# Shaping a nanobody around an alanine on a fimbrial protein

Let's begin with an alanine. It sits on a strand of our target, an isopeptide-forming domain-containing fimbrial protein from Actinomycetes, and offers only a methyl group, yet both the framework and CDR3 of our nanobody lean on it. Every structure and binding outcome here is computed, and nothing has been measured.

Here is the target: MFSSAGAHGSSGEVPGFTVAKAADPASGTNVAAGQTITYTVTGANTGNTTLDPVVLTDDLSKVLDNATLVDGSLKATVDGVDGAAPTLSGTTLTWTGVLEAGKSVVLTYQVKINEHR

And here is the starting nanobody: DVQLVESGGGLVQPGGSLRLSCAASGRTVSDLDIGWFRQAPGKEREFVVAISWNGRIADAVSLEGRFTISRDNAKNTVYLQINSLRPEDTAVYYCASDRRRRPVPTIGDNAYDYWGQGTLVTVSS

Folding the sequences together gives this model.
């Protein structure tokens, strides 16, 4: 069964949120002990409503098995403007904030691959 | 000044795989951020995966790694490998490009200036 959603409604609320993650160097790349990986997590408000609050989480449990978070590397920007950094509690990174329609939050953090003993 | 042509769409069964191509002309793909988006009937266009000019990849977390992007500079082409196809993957798939070199590819479709016409993927239910 198909139906046509009315694209002409002037007051229709269509909330939407998309999350993407990137690594530099890319996942699956051989990385040496002591090498740094930068992770970027992007949350985009793809809808036409303000999202208040947005809670964006990233699970670092597998990353932290073999790497250590670089002190001071947690950062967040909202639509290019620096904001409060995400917090790490245990192995869960959390950012909470407000995203107006069409805005994105970008979280960045770095980890350093543990040295072998 | 860049043209993008998608190909490789078609009818597939659940659990199958498909590789889509995005052939570029007018510019070299390694100078561009290239993203794949999809739009299912009655839904908003959504981000799938992108590769930046310097090779960094951002992928939608909700798609659980079933979508893999790659780039062949010799053929000036970007690929989307789709594995473990599900009926909800039925959509028109678009490639898009942005000349603004970003440290990580953007996931907002409003940042991409040039779009292909799309290729339809239908996964039988």
């Amino acid at each position: 069964m198909f139906s046509s959603a009315g694209a002409h409604g002037s007051s229709g609320e269509v909330p939407g949120f998309t999350v993407a993650k990137a690594a530099d160097p890319a996942s699956g790349t051989n990385v040496a002990a002591g090498q740094t990986i930068t992770y970027t997590v992007t949350g985009a408000n793809t809808g036409n409503t303000t999202l208040d609050p947005v809670v964006l989480t990233d699970d670092l449990s597998k990353v932290l098995d073999n790497a250590t978070l670089v002190d001071g590397s947690l950062k967040a920007t909202v639509d290019g403007v620096d904001g409060a950094a995400p917090t790490l509690s245990g192995t869960t990174l959390t950012w909470t904030g407000v995203l107006e329609a069409g805005k994105s939050v970008v979280l960045t953090y770095q980890v350093k691959i543990n040295e072998h003993r | 000044d860049v043209q993008l042509v998608e190909s490789g769409g078609g009818l597939v069964q659940p659990g199958g795989s498909l590789r889509l191509s995005c052939a570029a002309s007018g510019r070299t793909v390694s100078d561009l951020d290239i993203g794949w988006f999809r739009q299912a009937p009655g839904k908003e266009r959504e981000f799938v995966v992108a590769i930046s000019w310097n090779g960094r990849i951002a992928d939608a977390v909700s798609l659980e790694g079933r979508f893999t992007i790659s780039r062949d500079n010799a053929k000036n082409t970007v690929y989307l490998q789709i594995n473990s196809l599900r009926p909800e993957d039925t959509a028109v798939y678009y490639c898009a490009s942005d000349r603004r070199r970003r440290p990580v590819p953007t996931i907002g479709d409003n940042a991409y200036d040039y779009w292909g016409q799309g290729t339809l993927v239908t996964v039988s239910s």

Numbering runs sequentially along each chain, with no antibody scheme. Our alanine is the target's Ala20, and the binder's Phe47, Val61 and Ile107 rest against it. Binder Val61 and Asp59 make backbone hydrogen bonds to target Val19 and Lys21, respectively. Binder Val104 meets target Thr40, and binder Arg56 pairs with target Asp24.

All substitutions are in the binder. We compare each candidate with the baseline, the best design so far.

## Candidate 1: Ala58Ser

Ala58Ser appears detrimental to predicted binding. In CDR2, alanine grazes the target's Lys21 and Ala22, and serine also brushes Ala20. The hydroxyl gains no hydrogen bond to the target, but such faint contacts hardly explain the loss. We keep alanine.

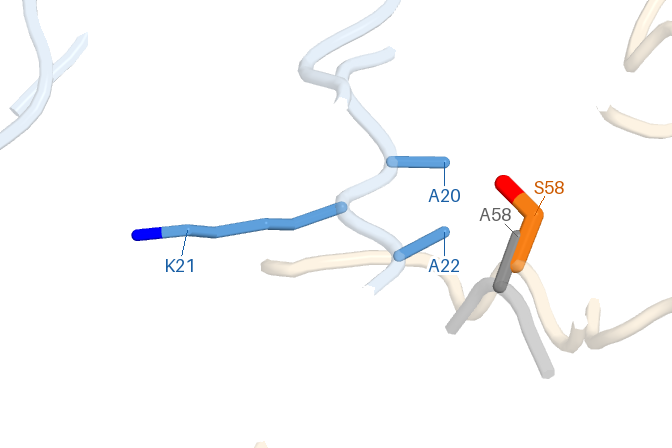
Ala58Ser beside target Ala20, Lys21 and Ala22, with the old side chain gray, the new one orange and target residues blue. Here and below, any dashes link polar atoms that lie close in one sampled model; the text follows the consensus of the predictions, so the two can differ.

## Candidate 2: Gly108Leu

We can label Gly108Leu affinity-enhancing in the prediction. This CDR3 glycine has no steady contact, whereas leucine just reaches the target's Ala44, Thr46, Gly102 and Ser104. The touch is light, but a hydrophobic side chain plausibly helps by covering these small residues. Leu108 joins the baseline.

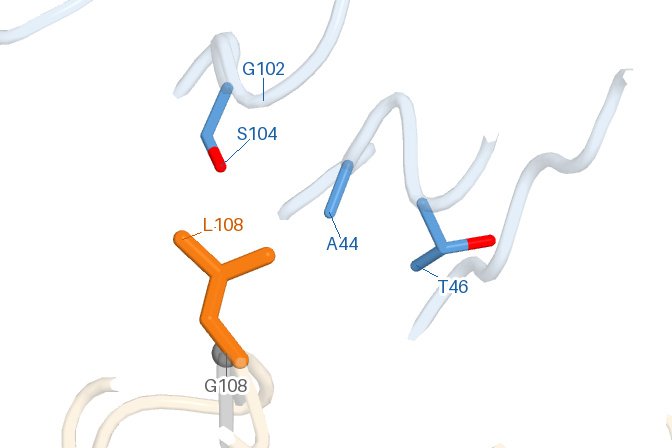
Gly108Leu with target Ala44, Thr46, Gly102 and Ser104.

## Candidate 3: Ala58Ser

Swapped into the new baseline, Ala58Ser leaves modelled binding about where it was. Serine again adds only a glancing contact with target Ala20 to those with Lys21 and Ala22. The earlier penalty does not recur, but neither attempt shows a benefit, so alanine stays.

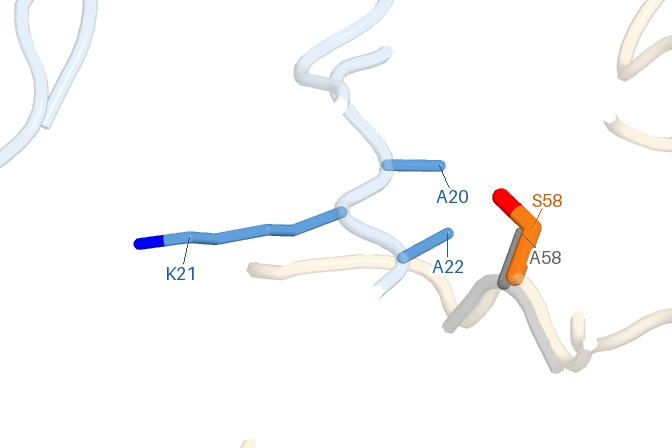
Ala58Ser near target Ala20, Lys21 and Ala22.

## Candidate 4: Leu108Tyr

With Leu108Tyr, the binder is predicted to grip the target less well. Tyrosine settles against target Ala44 but gives up leucine's other light contacts. Notice the neighbor, too: binder Ile107 loses its packing on target Ala20. The long, hydroxyl-tipped ring may be nudging the loop out of place. We keep leucine.

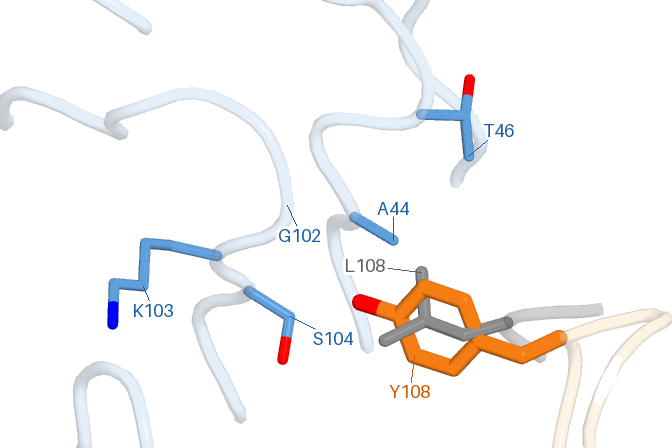
Leu108Tyr with target Ala44, Thr46, Gly102, Lys103 and Ser104.

## Candidate 5: Ile107Met

As for computed binding, the Ile107Met variant is impaired. Both side chains lie against the target's Thr18, Ala20, Thr42 and Ala44, so the contacts alone give no explanation. Perhaps flexible, unbranched methionine pays more to hold still on this patch. The baseline stands.

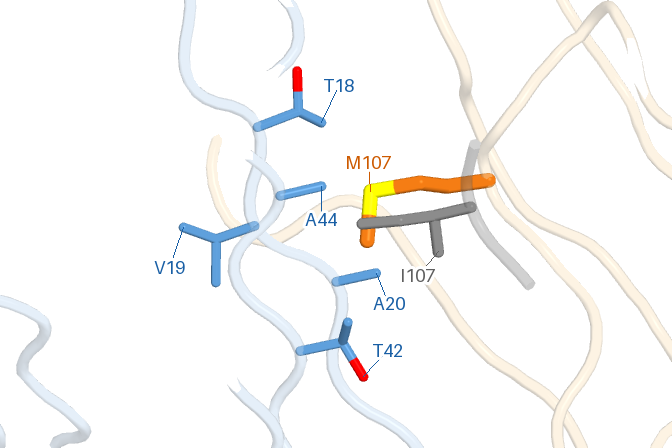
Ile107Met against target Thr18, Val19, Ala20, Thr42 and Ala44.

## Candidate 6: Arg56Gln

It seems from the model that Arg56Gln binds about as strongly as the baseline. In CDR2, arginine's salt bridge with target Asp24 gives way to a hydrogen bond from glutamine, which still packs there. The positive charge looks dispensable, though with no gain we leave arginine in place.

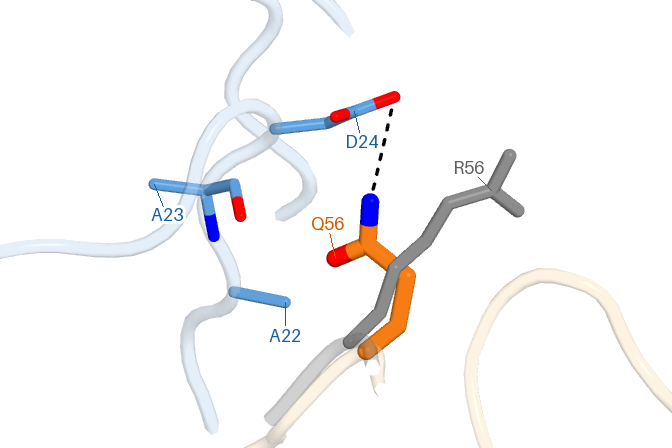
Arg56Gln beside target Ala22, Ala23 and Asp24.

## Candidate 7: Ile107Leu

Ile107Leu appears beneficial to predicted binding. Leucine keeps isoleucine's contacts with target Thr18, Ala20, Thr42 and Ala44, and adds Val19. These side chains are isomers, so think about shape: branching one carbon farther from the backbone probably fits this surface of methyl groups better. We carry Leu107 forward.

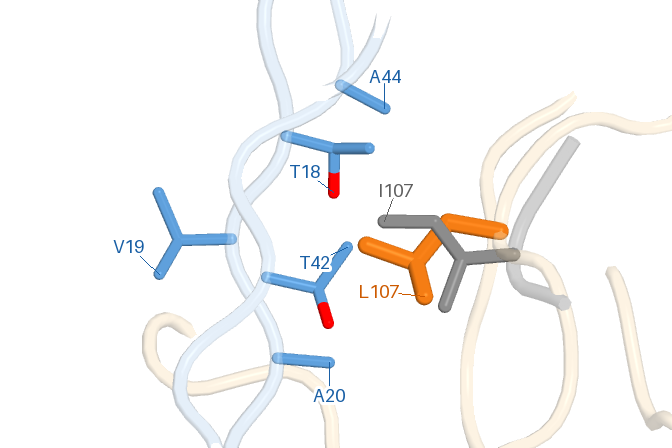
Ile107Leu against target Thr18, Val19, Ala20, Thr42 and Ala44.

## Candidate 8: Ile57Phe and Leu107Phe

Together, Ile57Phe and Leu107Phe are predicted to reduce affinity sharply. Before, Ile57 in CDR2 skims target Lys21, Ala22 and Ala23, while Leu107 covers the Ala20 patch. Afterward, the complex cannot be placed reliably. A ring may crowd that patch, but we cannot separate the two substitutions, and we keep neither.

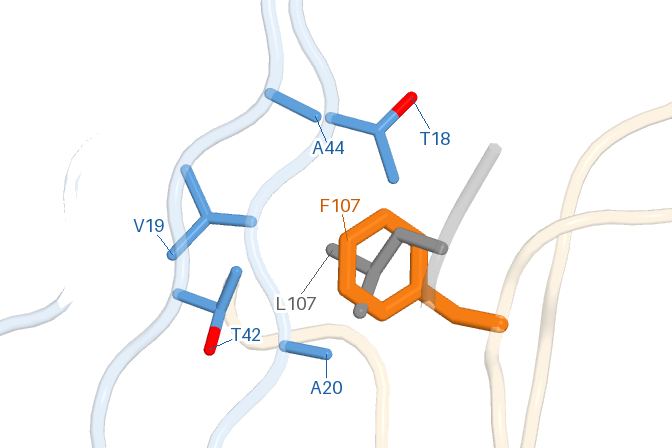
Leu107Phe with target Thr18, Val19, Ala20, Thr42 and Ala44.

## Candidate 9: Asp59Asn

Introduced into the baseline, Asp59Asn makes little difference to expected binding. You might think that removing a negative charge beside target Lys21 would matter. But the hydrogen bond here runs from backbone to backbone, and asparagine preserves it. Aspartate stays.

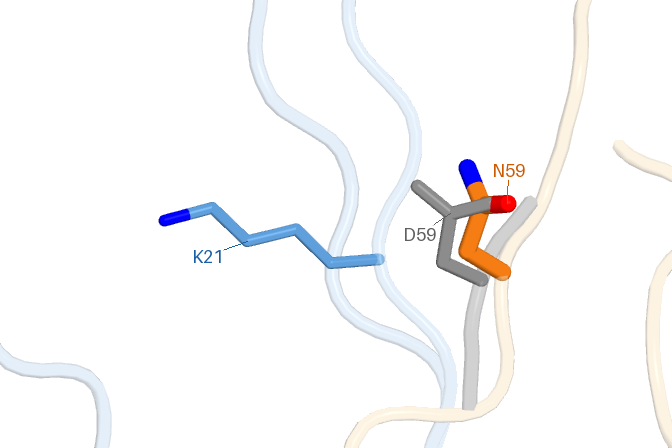
Asp59Asn beside target Lys21.

## Candidate 10: Leu108Phe

With Leu108Phe, the modelled grip is about the same. In the present baseline, leucine packs against target Ala44 and Thr46. Phenylalanine extends this to Gly102 and Ser104, but binder Leu107 lets go of target Val19, and the two effects may cancel. A ring is evidently tolerated here, although we retain leucine.

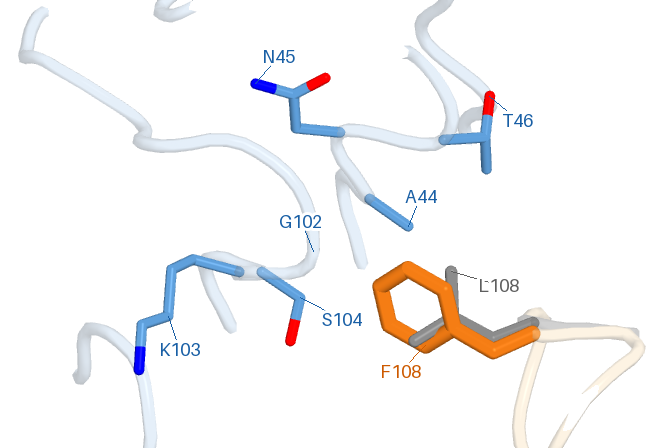
Leu108Phe with target Ala44, Asn45, Thr46, Gly102, Lys103 and Ser104.

## Candidate 11: Arg56Ile and Asp109Pro

In predicted binding, the variant with Arg56Ile and Asp109Pro is improved. Isoleucine gives up the salt bridge but still rests on target Asp24. Position 109, in CDR3, has no lasting target contact before or after. Proline might stiffen the loop beside the two leucines, but the contacts don't explain the gain, and we cannot credit either substitution alone. Both enter the baseline.

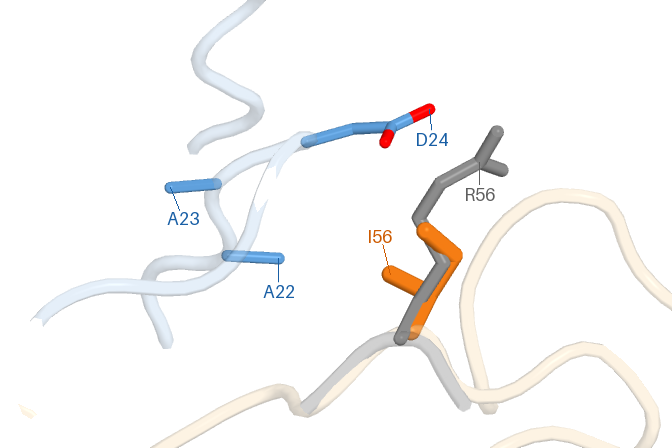
Arg56Ile beside target Ala22, Ala23 and Asp24.

## Candidate 12: Leu108Ala

The model suggests that Leu108Ala binds far less strongly than the baseline. Leucine by now lies against target Ala44, Thr46 and Gly102, and alanine holds none of them steadily. Like the original glycine, it seems too short to reach. Leucine stays.

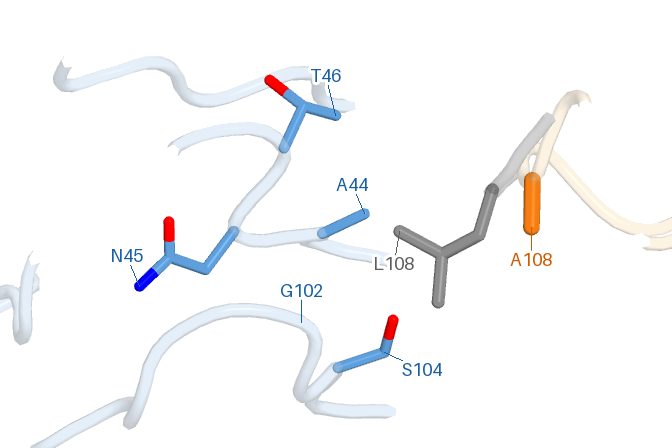
Leu108Ala with target Ala44, Asn45, Thr46, Gly102 and Ser104.

## Candidate 13: Asp59Gln and Leu107Thr

The pair Asp59Gln and Leu107Thr appears severely detrimental to predicted binding. No trustworthy arrangement emerges, so we cannot follow the backbone bond to target Lys21 or the packing around Ala20. Glutamine could in principle keep that bond, which makes the shorter, more polar threonine the likelier cause, though that is an inference. We drop both.

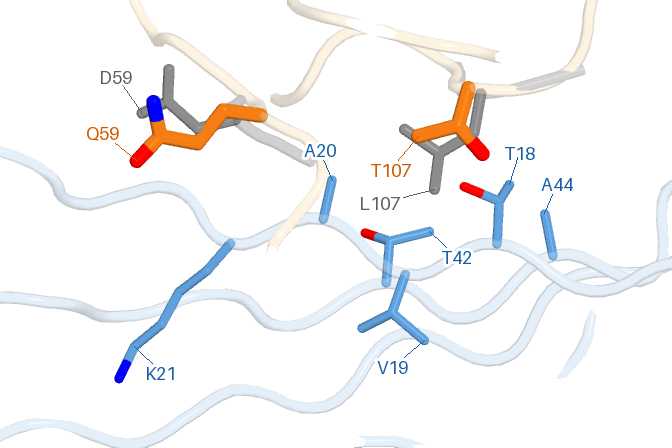
The Asp59Gln and Leu107Thr variant laid onto the earlier design's pose, with target Thr18, Val19, Ala20, Lys21, Thr42 and Ala44.

## Candidate 14: Asp59Tyr and Val104Ser

We would label Asp59Tyr with Val104Ser roughly affinity-neutral in the model. Even bulky tyrosine keeps the backbone bond to target Lys21. In CDR3, serine trades valine's packing on target Thr40 for passing contacts with target Thr40, Thr42 and Val106. Both positions look forgiving, unless opposing effects are cancelling. The baseline is unchanged.

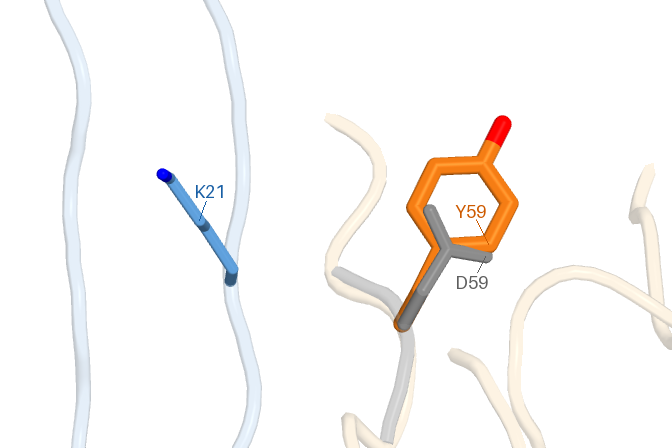
Asp59Tyr beside target Lys21.

## Candidate 15: Ile57Pro and Asp59Gly

Placed in the baseline, Ile57Pro and Asp59Gly leave computed binding much the same. Proline exchanges light contacts with target Lys21, Ala22 and Ala23 for packing on Ala26. Glycine holds the bond to Lys21 with no side chain at all. Binder Ala58 also gains packing on target Ala22, and binder Val104 on target Val106. More contact brings no clear advantage here, so we adopt neither substitution.

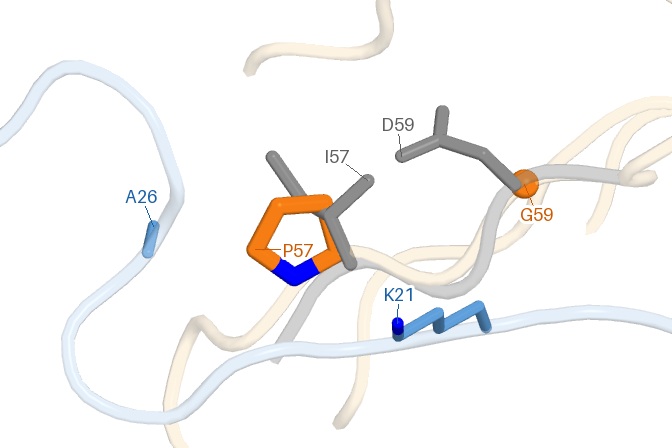
Ile57Pro and Asp59Gly with target Lys21 and Ala26.

## Candidate 16: Leu107Tyr

With Leu107Tyr, the binder is expected to grip the target much worse. Leucine's fit across target Thr18, Val19, Ala20, Thr42 and Ala44 gives way to a complex too uncertain to interpret. This time position 107 changes alone, so the loss belongs to tyrosine, whose ring is probably too large for the space. We keep leucine.

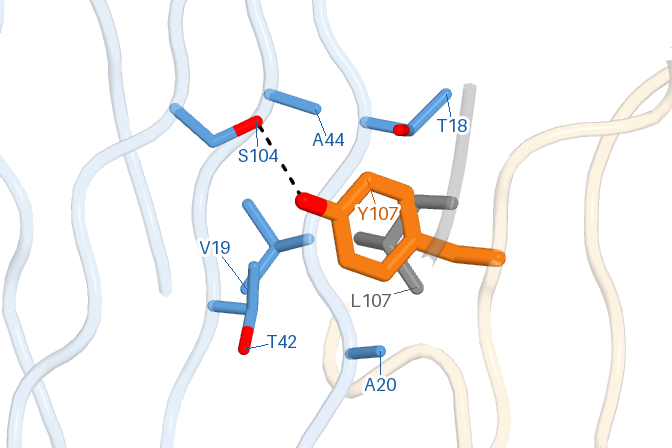
Leu107Tyr with target Thr18, Val19, Ala20, Thr42, Ala44 and Ser104.

## Candidate 17: Leu107Thr and Leu108Phe

For predicted binding, the variant with Leu107Thr and Leu108Phe is badly impaired. It replaces both leucines, which cover the target's Ala20 and Ala44 patches, and yields no dependable pose. Phe108 is tolerated in an earlier baseline, so suspicion falls again on Thr107, although we never see it alone. We keep neither.

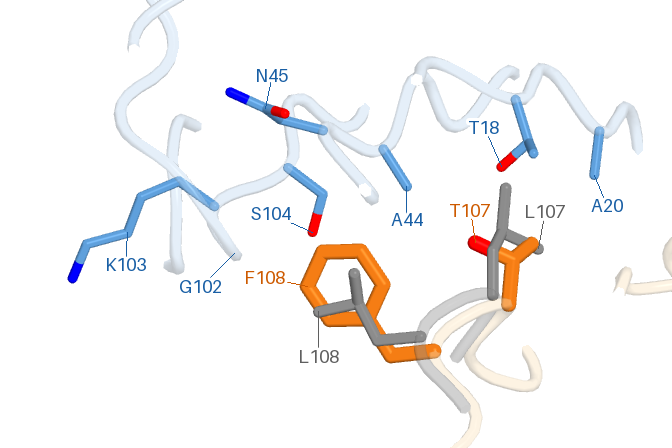
Leu107Thr and Leu108Phe with target Thr18, Ala20, Ala44, Asn45, Gly102, Lys103 and Ser104.

## The resulting design

Our best design is candidate 11, carrying Arg56Ile, Ile107Leu, Gly108Leu and Asp109Pro. It is predicted to bind far better than the starting nanobody, and its modelled interface is confident.

Here is its sequence: DVQLVESGGGLVQPGGSLRLSCAASGRTVSDLDIGWFRQAPGKEREFVVAISWNGIIADAVSLEGRFTISRDNAKNTVYLQINSLRPEDTAVYYCASDRRRRPVPTLLPNAYDYWGQGTLVTVSS

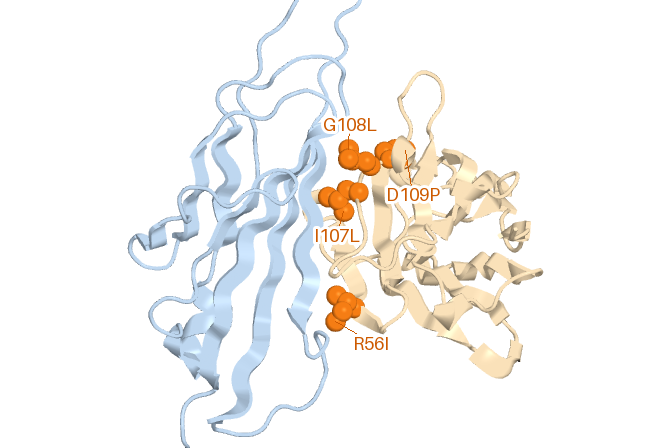
The whole final complex, with the target pale blue, the binder pale orange and side chains that differ from the start as orange spheres.

## What this target wants

The predictions favor compact hydrophobic side chains laid over the target's small residues. Leucine does best at binder position 107, covering target Ala20 and its neighbors. Position 108 needs enough reach for target Ala44 and Thr46, which leucine or phenylalanine supplies.

The favored design also keeps binder Phe47 and Val61 on target Ala20, though neither is varied here, along with backbone bonds from binder positions 61 and 59 to target Val19 and Lys21. Position 59 seems to accept very different side chains, and binder Val104, on target Thr40, may be replaceable. Opposite target Asp24, position 56 needs no positive charge, and isoleucine there is favored as a pair with Pro109.

On these predictions, avoid glycine, alanine and tyrosine at 108, and methionine and tyrosine at 107. Be wary of phenylalanine and threonine at 107 as well, remembering that their large predicted losses always come alongside another substitution.